The starting design was a 75-residue helical minibinder that lay against a four helix bundle protein from Cytophagales. All structures and outcomes described here were computed, so they are plausible predictions that no experiment has checked.

Target sequence: MDNAMEDTVNEFWVLEPGAVYEQKPNAILDKSFAFAIRIIKLHKWLHKKHIDIAPLAKQVLRSGTSIGANAEEADAAFTKKEFASKLGISLKEAKETRYWLRLLHATEYIDEAMFTSLHTDTNELMRLLIAILKTTRESLR

Starting design: MLEKIRKLYEELKEETGDPAEGFRELLKIVIKKLGLEDDAGESIFRVLFWRAKEAAKTEEGQEEFLKIIAELADI

Predicted structure:
Amino acid sequence: MDNAMEDTVNEFWVLEPGAVYEQKPNAILDKSFAFAIRIIKLHKWLHKKHIDIAPLAKQVLRSGTSIGANAEEADAAFTKKEFASKLGISLKEAKETRYWLRLLHATEYIDEAMFTSLHTDTNELMRLLIAILKTTRESLR
Amino acid sequence: MLEKIRKLYEELKEETGDPAEGFRELLKIVIKKLGLEDDAGESIFRVLFWRAKEAAKTEEGQEEFLKIIAELADI
Repeated sequence: MDNAMEDTVNEFWVLEPGAVYEQKPNAILDKSFAFAIRIIKLHKWLHKKHIDIAPLAKQVLRSGTSIGANAEEADAAFTKKEFASKLGISLKEAKETRYWLRLLHATEYIDEAMFTSLHTDTNELMRLLIAILKTTRESLR
Repeated sequence: MLEKIRKLYEELKEETGDPAEGFRELLKIVIKKLGLEDDAGESIFRVLFWRAKEAAKTEEGQEEFLKIIAELADI
């Protein structure tokens, strides 16, 4: 994991994968915030190293940070319907982020280690969102 | 960069009278300096400000969040 990000000098409290697994409460909020920080760092790196891909880098920046933005708003929702709607948006943004990461990797703008690390995080977020949405939507019936 | 961000935050906190509103203004300034005054910057603001509101509740939370902001602002 750490080797995938060796070109970055940003070491401020980036979550260690093992530490996150020890905590369950608010897992989606904590994981999506940590992911947002990683995506901002990816954007900075792409902007410095590969200015030619800046339009795509901005797309992944928007979608990747929106996962957490919508999850935080879902947490503040007053109704289960609103909660499910906001988390549905988070899931849509996670799917889009995964697409951009695949595209960046396929075009060799990010290497295998960077891709695997971010793609794993994205898939974990998607699994959490799908599970929460399933439970919530069943309770709305 | 941390010391610059800390000094700016203290000024904004004093001007607004509220630790959370101080963070709101700080985030606007940082995002503008990053050149992200579009939907990507709005998305960044939304995810960060939710955490900033919680961080604002304690002095320890304020300092930890300032470290995050300083790292993001260092371009």

The binder's third helix supplied most of the interface. Its Ala40, Ile44, Val47 and Leu48 covered a largely nonpolar patch that included target Phe33, Ala36, Ile40 and Leu61, while binder Ser43, Arg46 and Arg51 made polar contacts alongside. The preceding loop reached target Lys58, and the fourth helix and tail ran from target Phe33 to Lys44.

The first mutant combined L36I and R51Q. Binder Leu36 had touched target Leu61, while Arg51 had formed salt bridges with target Asp30 and Glu72, hydrogen-bonded to the Leu29 backbone and leaned on Phe33. The mutant underperformed the starting design in silico. Ile36 kept its contact and added target His43, but Gln51 retained only Phe33. Losing the arginine's polar network was the likelier cause, although the edits were not separated.

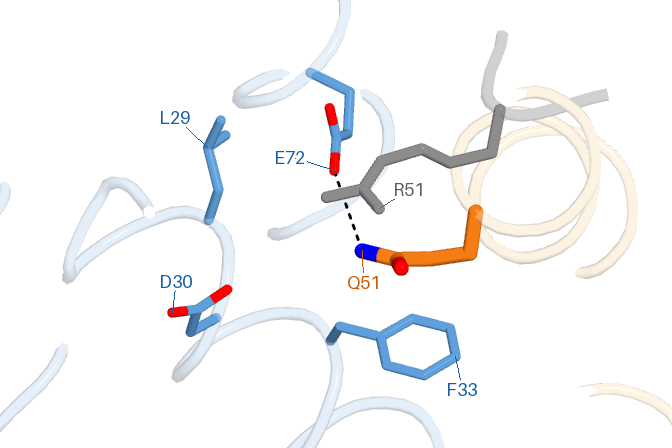
R51Q beside target Leu29, Asp30, Phe33 and Glu72, with the old side chain gray, the new one orange and target residues blue. Dashes in these pictures mark polar contacts in a single prediction; a bond that most other predictions lack is treated as absent in the text.

D39E lengthened an acidic binder residue that rested against target Arg62. The mutant performed about as well as the starting design and was not kept. Glu39 met the same arginine, suggesting that extra reach offered little here.

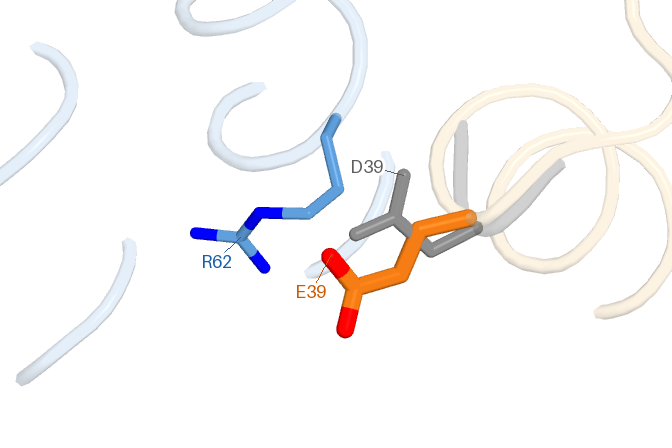
D39E next to target Arg62.

D39W, I44Y and R51N came together. Binder Asp39 had touched target Arg62, Ile44 had nestled among target Ile40, Leu61 and Thr65, and Arg51 had held its salt bridges. This mutant underperformed by a wide margin in silico and could not be placed reliably on the target. The aromatic rings may have crowded the interface, while asparagine lacked the arginine's reach and charge.

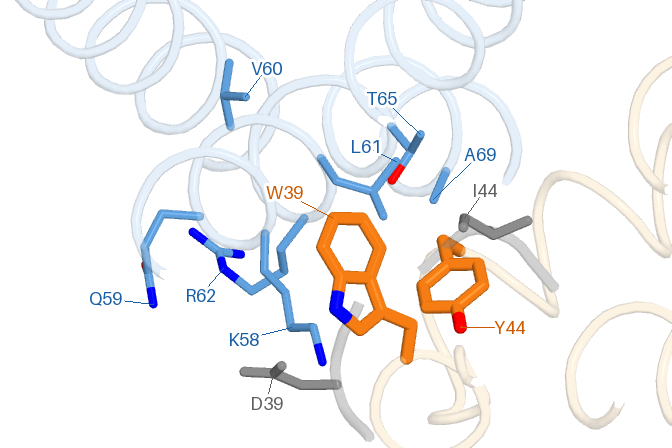
I44Y and D39W laid onto the earlier pose, near target Lys58, Leu61, Arg62 and Thr65.

E37M replaced a binder loop glutamate that had no stable contact with the target. The predicted result was essentially unchanged, so the starting design stayed. Methionine found no lasting partner either.

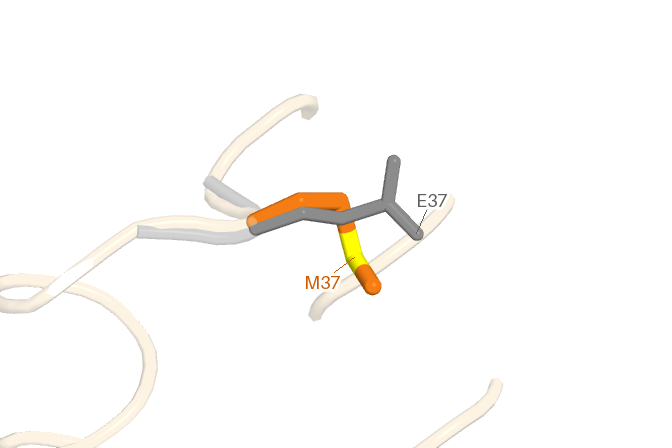
E37M, with no target residue close enough to be drawn.

The next mutant joined E37M to W50Y and K53L. Of the old binder residues, only Trp50 had engaged the target, at Glu72, Glu73 and Ala76. The combination outperformed the starting design in silico and became the best design so far. Tyr50 kept both glutamates and exchanged target Ala76 for Leu15, while Met37 reached target Trp13 and Leu53 met target Pro17. Nonpolar contact with the target's N-terminal stretch may have helped. Since E37M alone had changed little, the gain probably required at least one of the other edits.

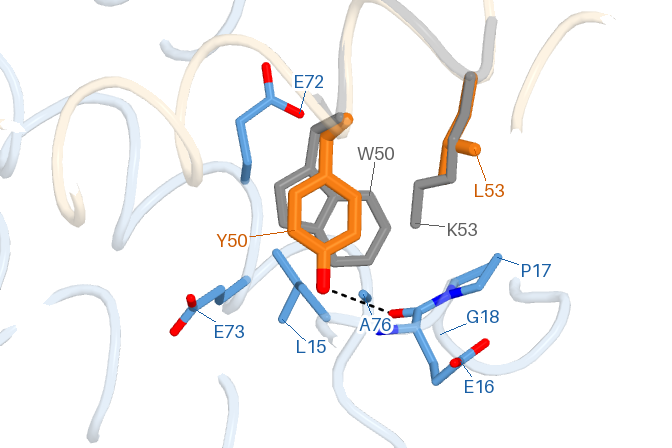
W50Y and K53L near target Leu15, Pro17, Glu72 and Glu73, with the old binder laid onto the new pose.

On that background, L34M altered a binder residue with no steady partner, and I44V shortened the one touching target Ile40, Leu61 and Thr65. In silico the pair outperformed the best design so far, and both edits were carried forward. Met34 only grazed target Ile40. Val44 kept Ile40 and Leu61, while binder Val47 picked up target Thr65 and binder Ser43 settled against target Arg62. The smaller side chain may have let the helix seat better, offsetting the loss of backbone hydrogen bonds to target Lys44, but neither edit was tested alone.

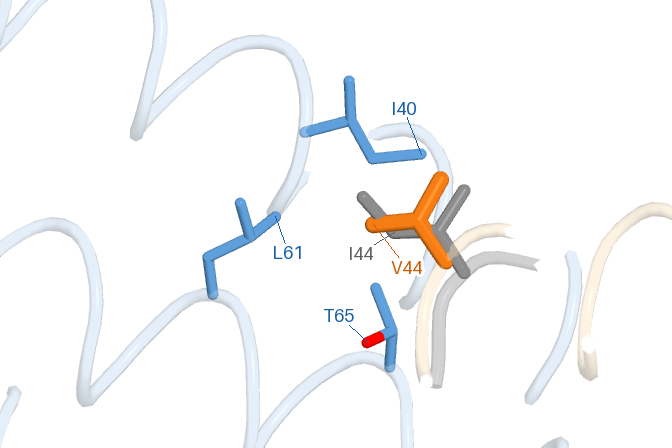
I44V among target Ile40, Leu61 and Thr65.

E42K reversed the charge of a binder residue that had no regular contact with the target. The mutant roughly matched the best design so far and was set aside. Lys42 reached target Phe12, and other binder residues met target Trp13, but binder Arg46 lost its hydrogen bond to target Asn70. Gains and losses may have cancelled.

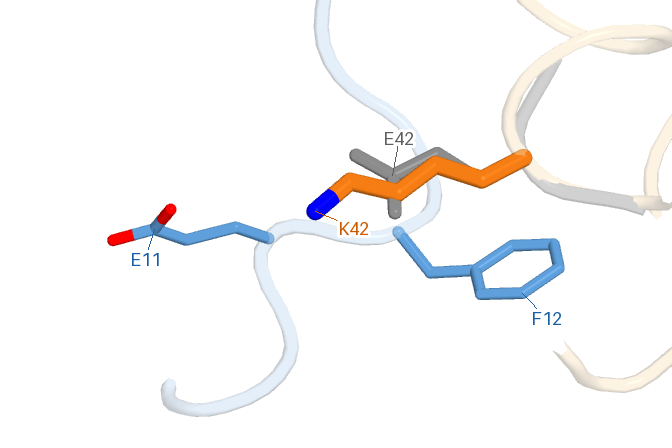
E42K near target Glu11 and Phe12, with the old binder laid onto the new pose.

G35L added a side chain to a binder loop glycine that had only brushed target Lys58. It underperformed in silico. Leucine made the same faint contact, so the contacts did not explain the result. Glycine permits backbone angles that are unfavorable for leucine, and the loop may have needed them.

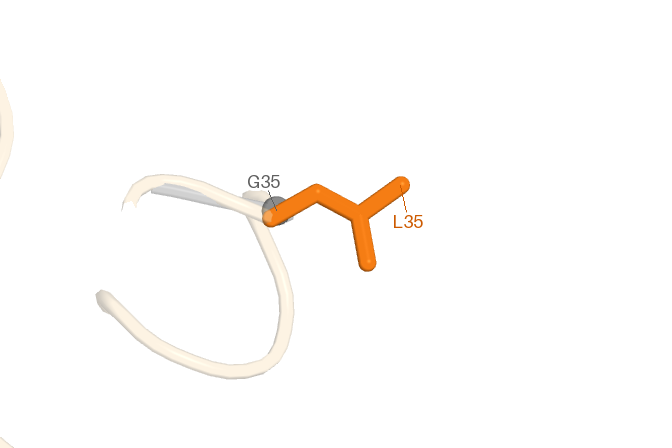
G35L, with no target residue within drawing distance.

D38S and S43T changed two polar binder residues. Asp38 had formed a salt bridge with target Lys58, and Ser43 had hydrogen-bonded to target Thr65 and Ser66 and to the backbone of Arg62 and Ser66. The mutant underperformed the best design so far in silico. Ser38 scarcely reached the lysine, Thr43 kept only the bond to Thr65, and binder Arg46 and Arg51 also lost hydrogen bonds. Threonine's added methyl group may have disturbed a close fit, though the missing salt bridge could have mattered as much.

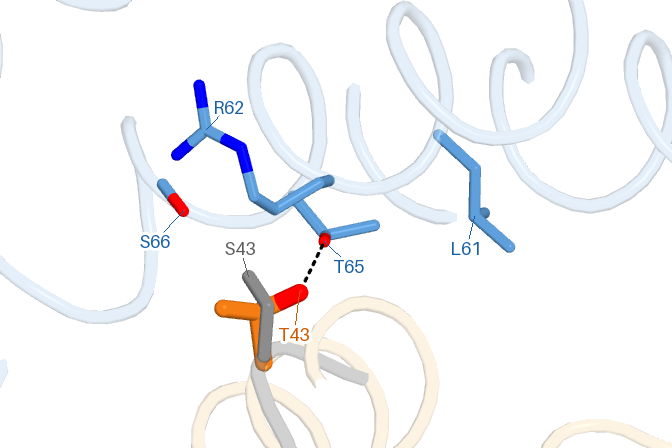
S43T beside target Leu61, Arg62, Thr65 and Ser66.

A73E placed an acid in the binder's tail, where alanine had made glancing contact with target Lys44. It made no appreciable difference in silico and was dropped. Despite their opposite charges, Glu73 hardly engaged the lysine, perhaps because the tail was mobile.

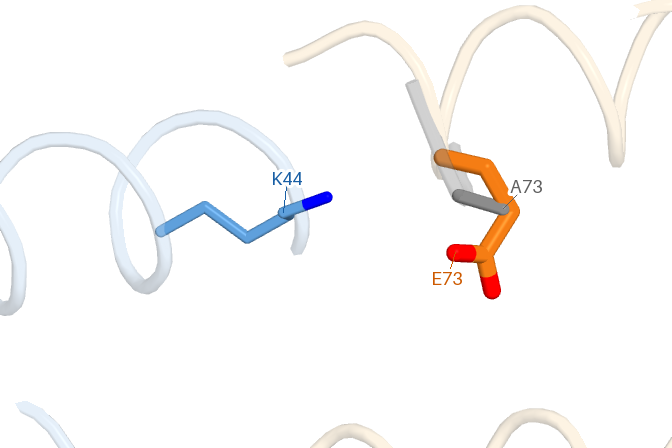
A73E near target Lys44.

D39A and R46K followed. Binder Asp39 had lain against target Arg62, while Arg46 had touched target Ala69, hydrogen-bonded to Asn70 and paired with Glu73. The mutant came out about level with the best design so far, and neither edit was retained. Ala39 still touched Arg62, and Lys46 kept only the salt bridge. Position 39 apparently did not need an acid, and a positive charge may have sufficed at position 46.

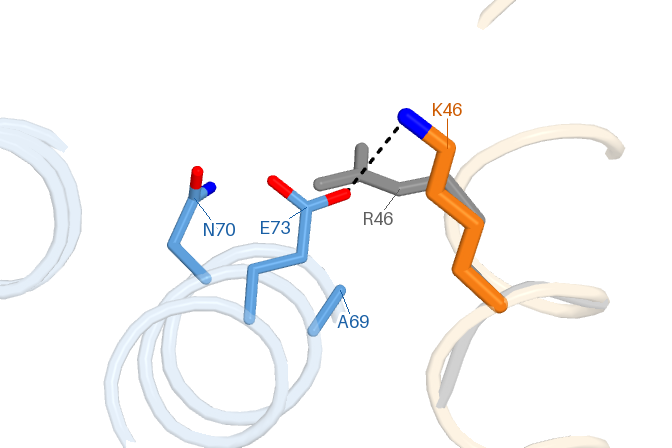
R46K facing target Ala69, Asn70 and Glu73.

L72F changed a leucine in the binder's fourth helix that had contacted target Ile37, Ile40 and Lys41, with a backbone hydrogen bond to Lys44. This single edit outperformed the best design so far in silico and was adopted. Phe72 kept Ile40 and the backbone bond, while binder Ile68 gained target Ile37 and binder Asp74 formed a salt bridge with target Lys44. The ring itself touched less of the target, so it probably helped by repositioning its neighbors.

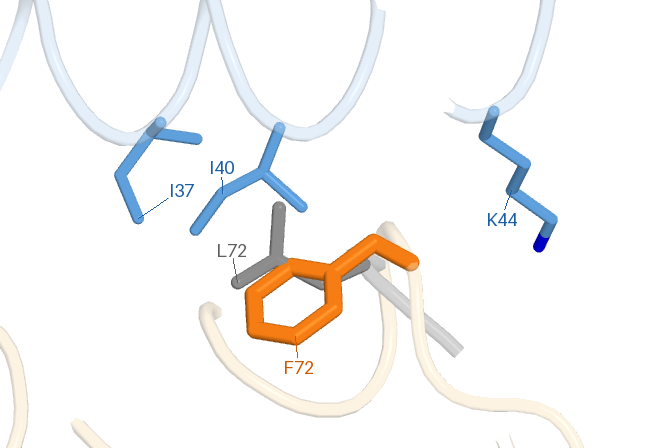
L72F near target Ile37, Ile40 and Lys44, with the old binder laid onto the new pose.

Another mutant carried V47W, F49Q and F65L. Binder Val47 had fitted against target Ala36, Thr65, Gly68 and Ala69, whereas Phe49 had no steady partner and Phe65 only skimmed target Phe33. It underperformed severely in silico. Trp47 spread onto target Phe33, Ile37 and Ile40, and neither Gln49 nor Leu65 held a contact. The binder shifted, separating its Val44 from target Ile40 and its Asp74 from target Lys44. A surface of alanine and glycine lets a helix approach closely, and tryptophan probably wedged it away. Removing the phenylalanines may also have weakened the binder's fold.

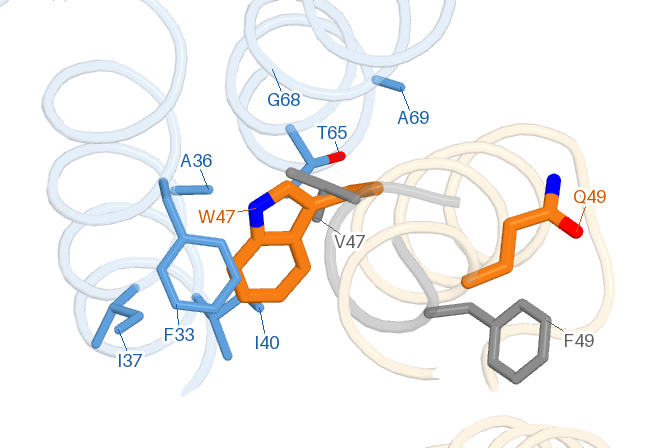
V47W and F49Q with target residues including Phe33, Ala36, Ile40, Gly68 and Ala69.

I31T was paired with E71L. Binder Ile31 had no persistent target contact, while Glu71 by then formed a salt bridge with target Lys41. In silico, the pair underperformed. Leu71 lost the lysine and merely brushed target Ile37, and Thr31 stayed off the interface. The cost could have come from the broken charge pair or from poorer packing within the binder.

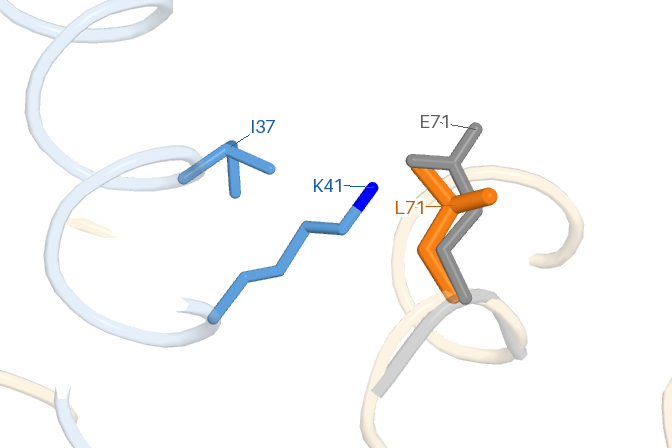
E71L beside target Ile37 and Lys41.

L27F, R51L and F72M were then made together. Binder Leu27 had no steady partner, Arg51 had engaged target Leu29, Asp30 and Phe33, and Phe72 had met target Ile40 and Lys44. The mutant greatly underperformed the best design so far in silico, leaving its position on the target uncertain. Leucine could not replace the arginine's polar bonds, a plausible cause, though the other edits may have contributed.

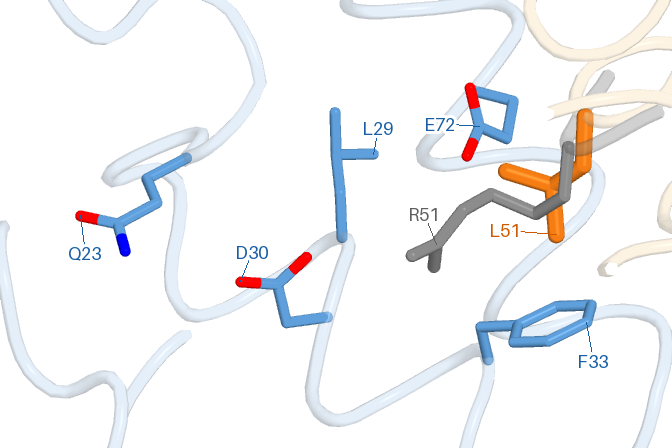
R51L with target Gln23, Leu29, Asp30, Phe33 and Glu72.

V47K and L48G changed adjacent binder residues. Val47 had occupied the surface around target Ala36 and Gly68, and Leu48 had covered target Phe33 and Ile40. This mutant underperformed heavily in silico, and no dependable bound arrangement emerged. Lysine probably brought a long, charged side chain into a tight nonpolar site, while glycine removed packing and may have destabilized the helix.

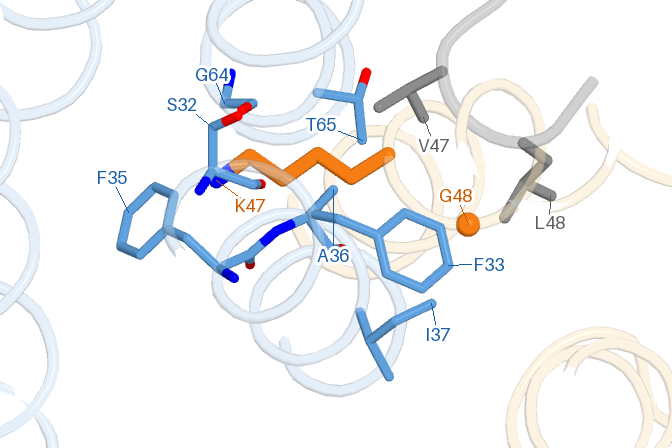
V47K and L48G laid onto the earlier pose, near target Phe33, Ala36, Ile37 and Thr65.

The best design overall carried L34M, E37M, I44V, W50Y, K53L and L72F. It far outperformed the starting design in silico, with a confidently predicted interface.

Final design: MLEKIRKLYEELKEETGDPAEGFRELLKIVIKKMGLMDDAGESVFRVLFYRALEAAKTEEGQEEFLKIIAEFADI

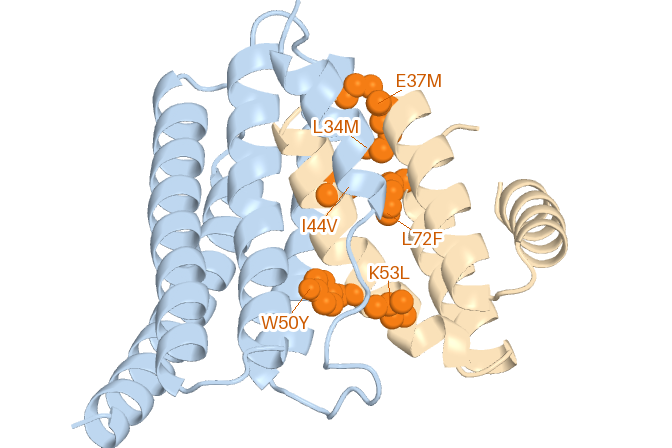
The final complex, with the target pale blue, the binder pale orange and side chains that differ from the start as orange spheres.

The predictions favored a binder helix seated closely on the target's nonpolar patch, with compact side chains at binder positions 40, 44 and 47 and leucine at 48. Binder Ile68 and Phe72 extended that cover across target Phe33, Ile37 and Ile40, and L72F was the only improvement traced to a single edit. Binder Tyr50 lay against target Glu72 and Glu73, whereas the contacts with target Trp13, Leu15 and Pro17 did not persist.

Around this center, the predictions favored a small hydrogen-bonding serine at binder position 43 and complementary charges: acids at binder positions 38, 71 and 74 for target Lys58, Lys41 and Lys44, arginine or lysine at 46 for target Glu73, and arginine at 51 for target Asp30 and the Leu29 backbone. Binder positions 39, 42 and 73 tolerated some change. The edits to avoid, judged mostly from combined mutants, were those that put bulk at 44, put bulk or charge at 47, stripped the side chain from 48, replaced Gly35, Ser43 or Arg51, or removed the acid at 38 or 71.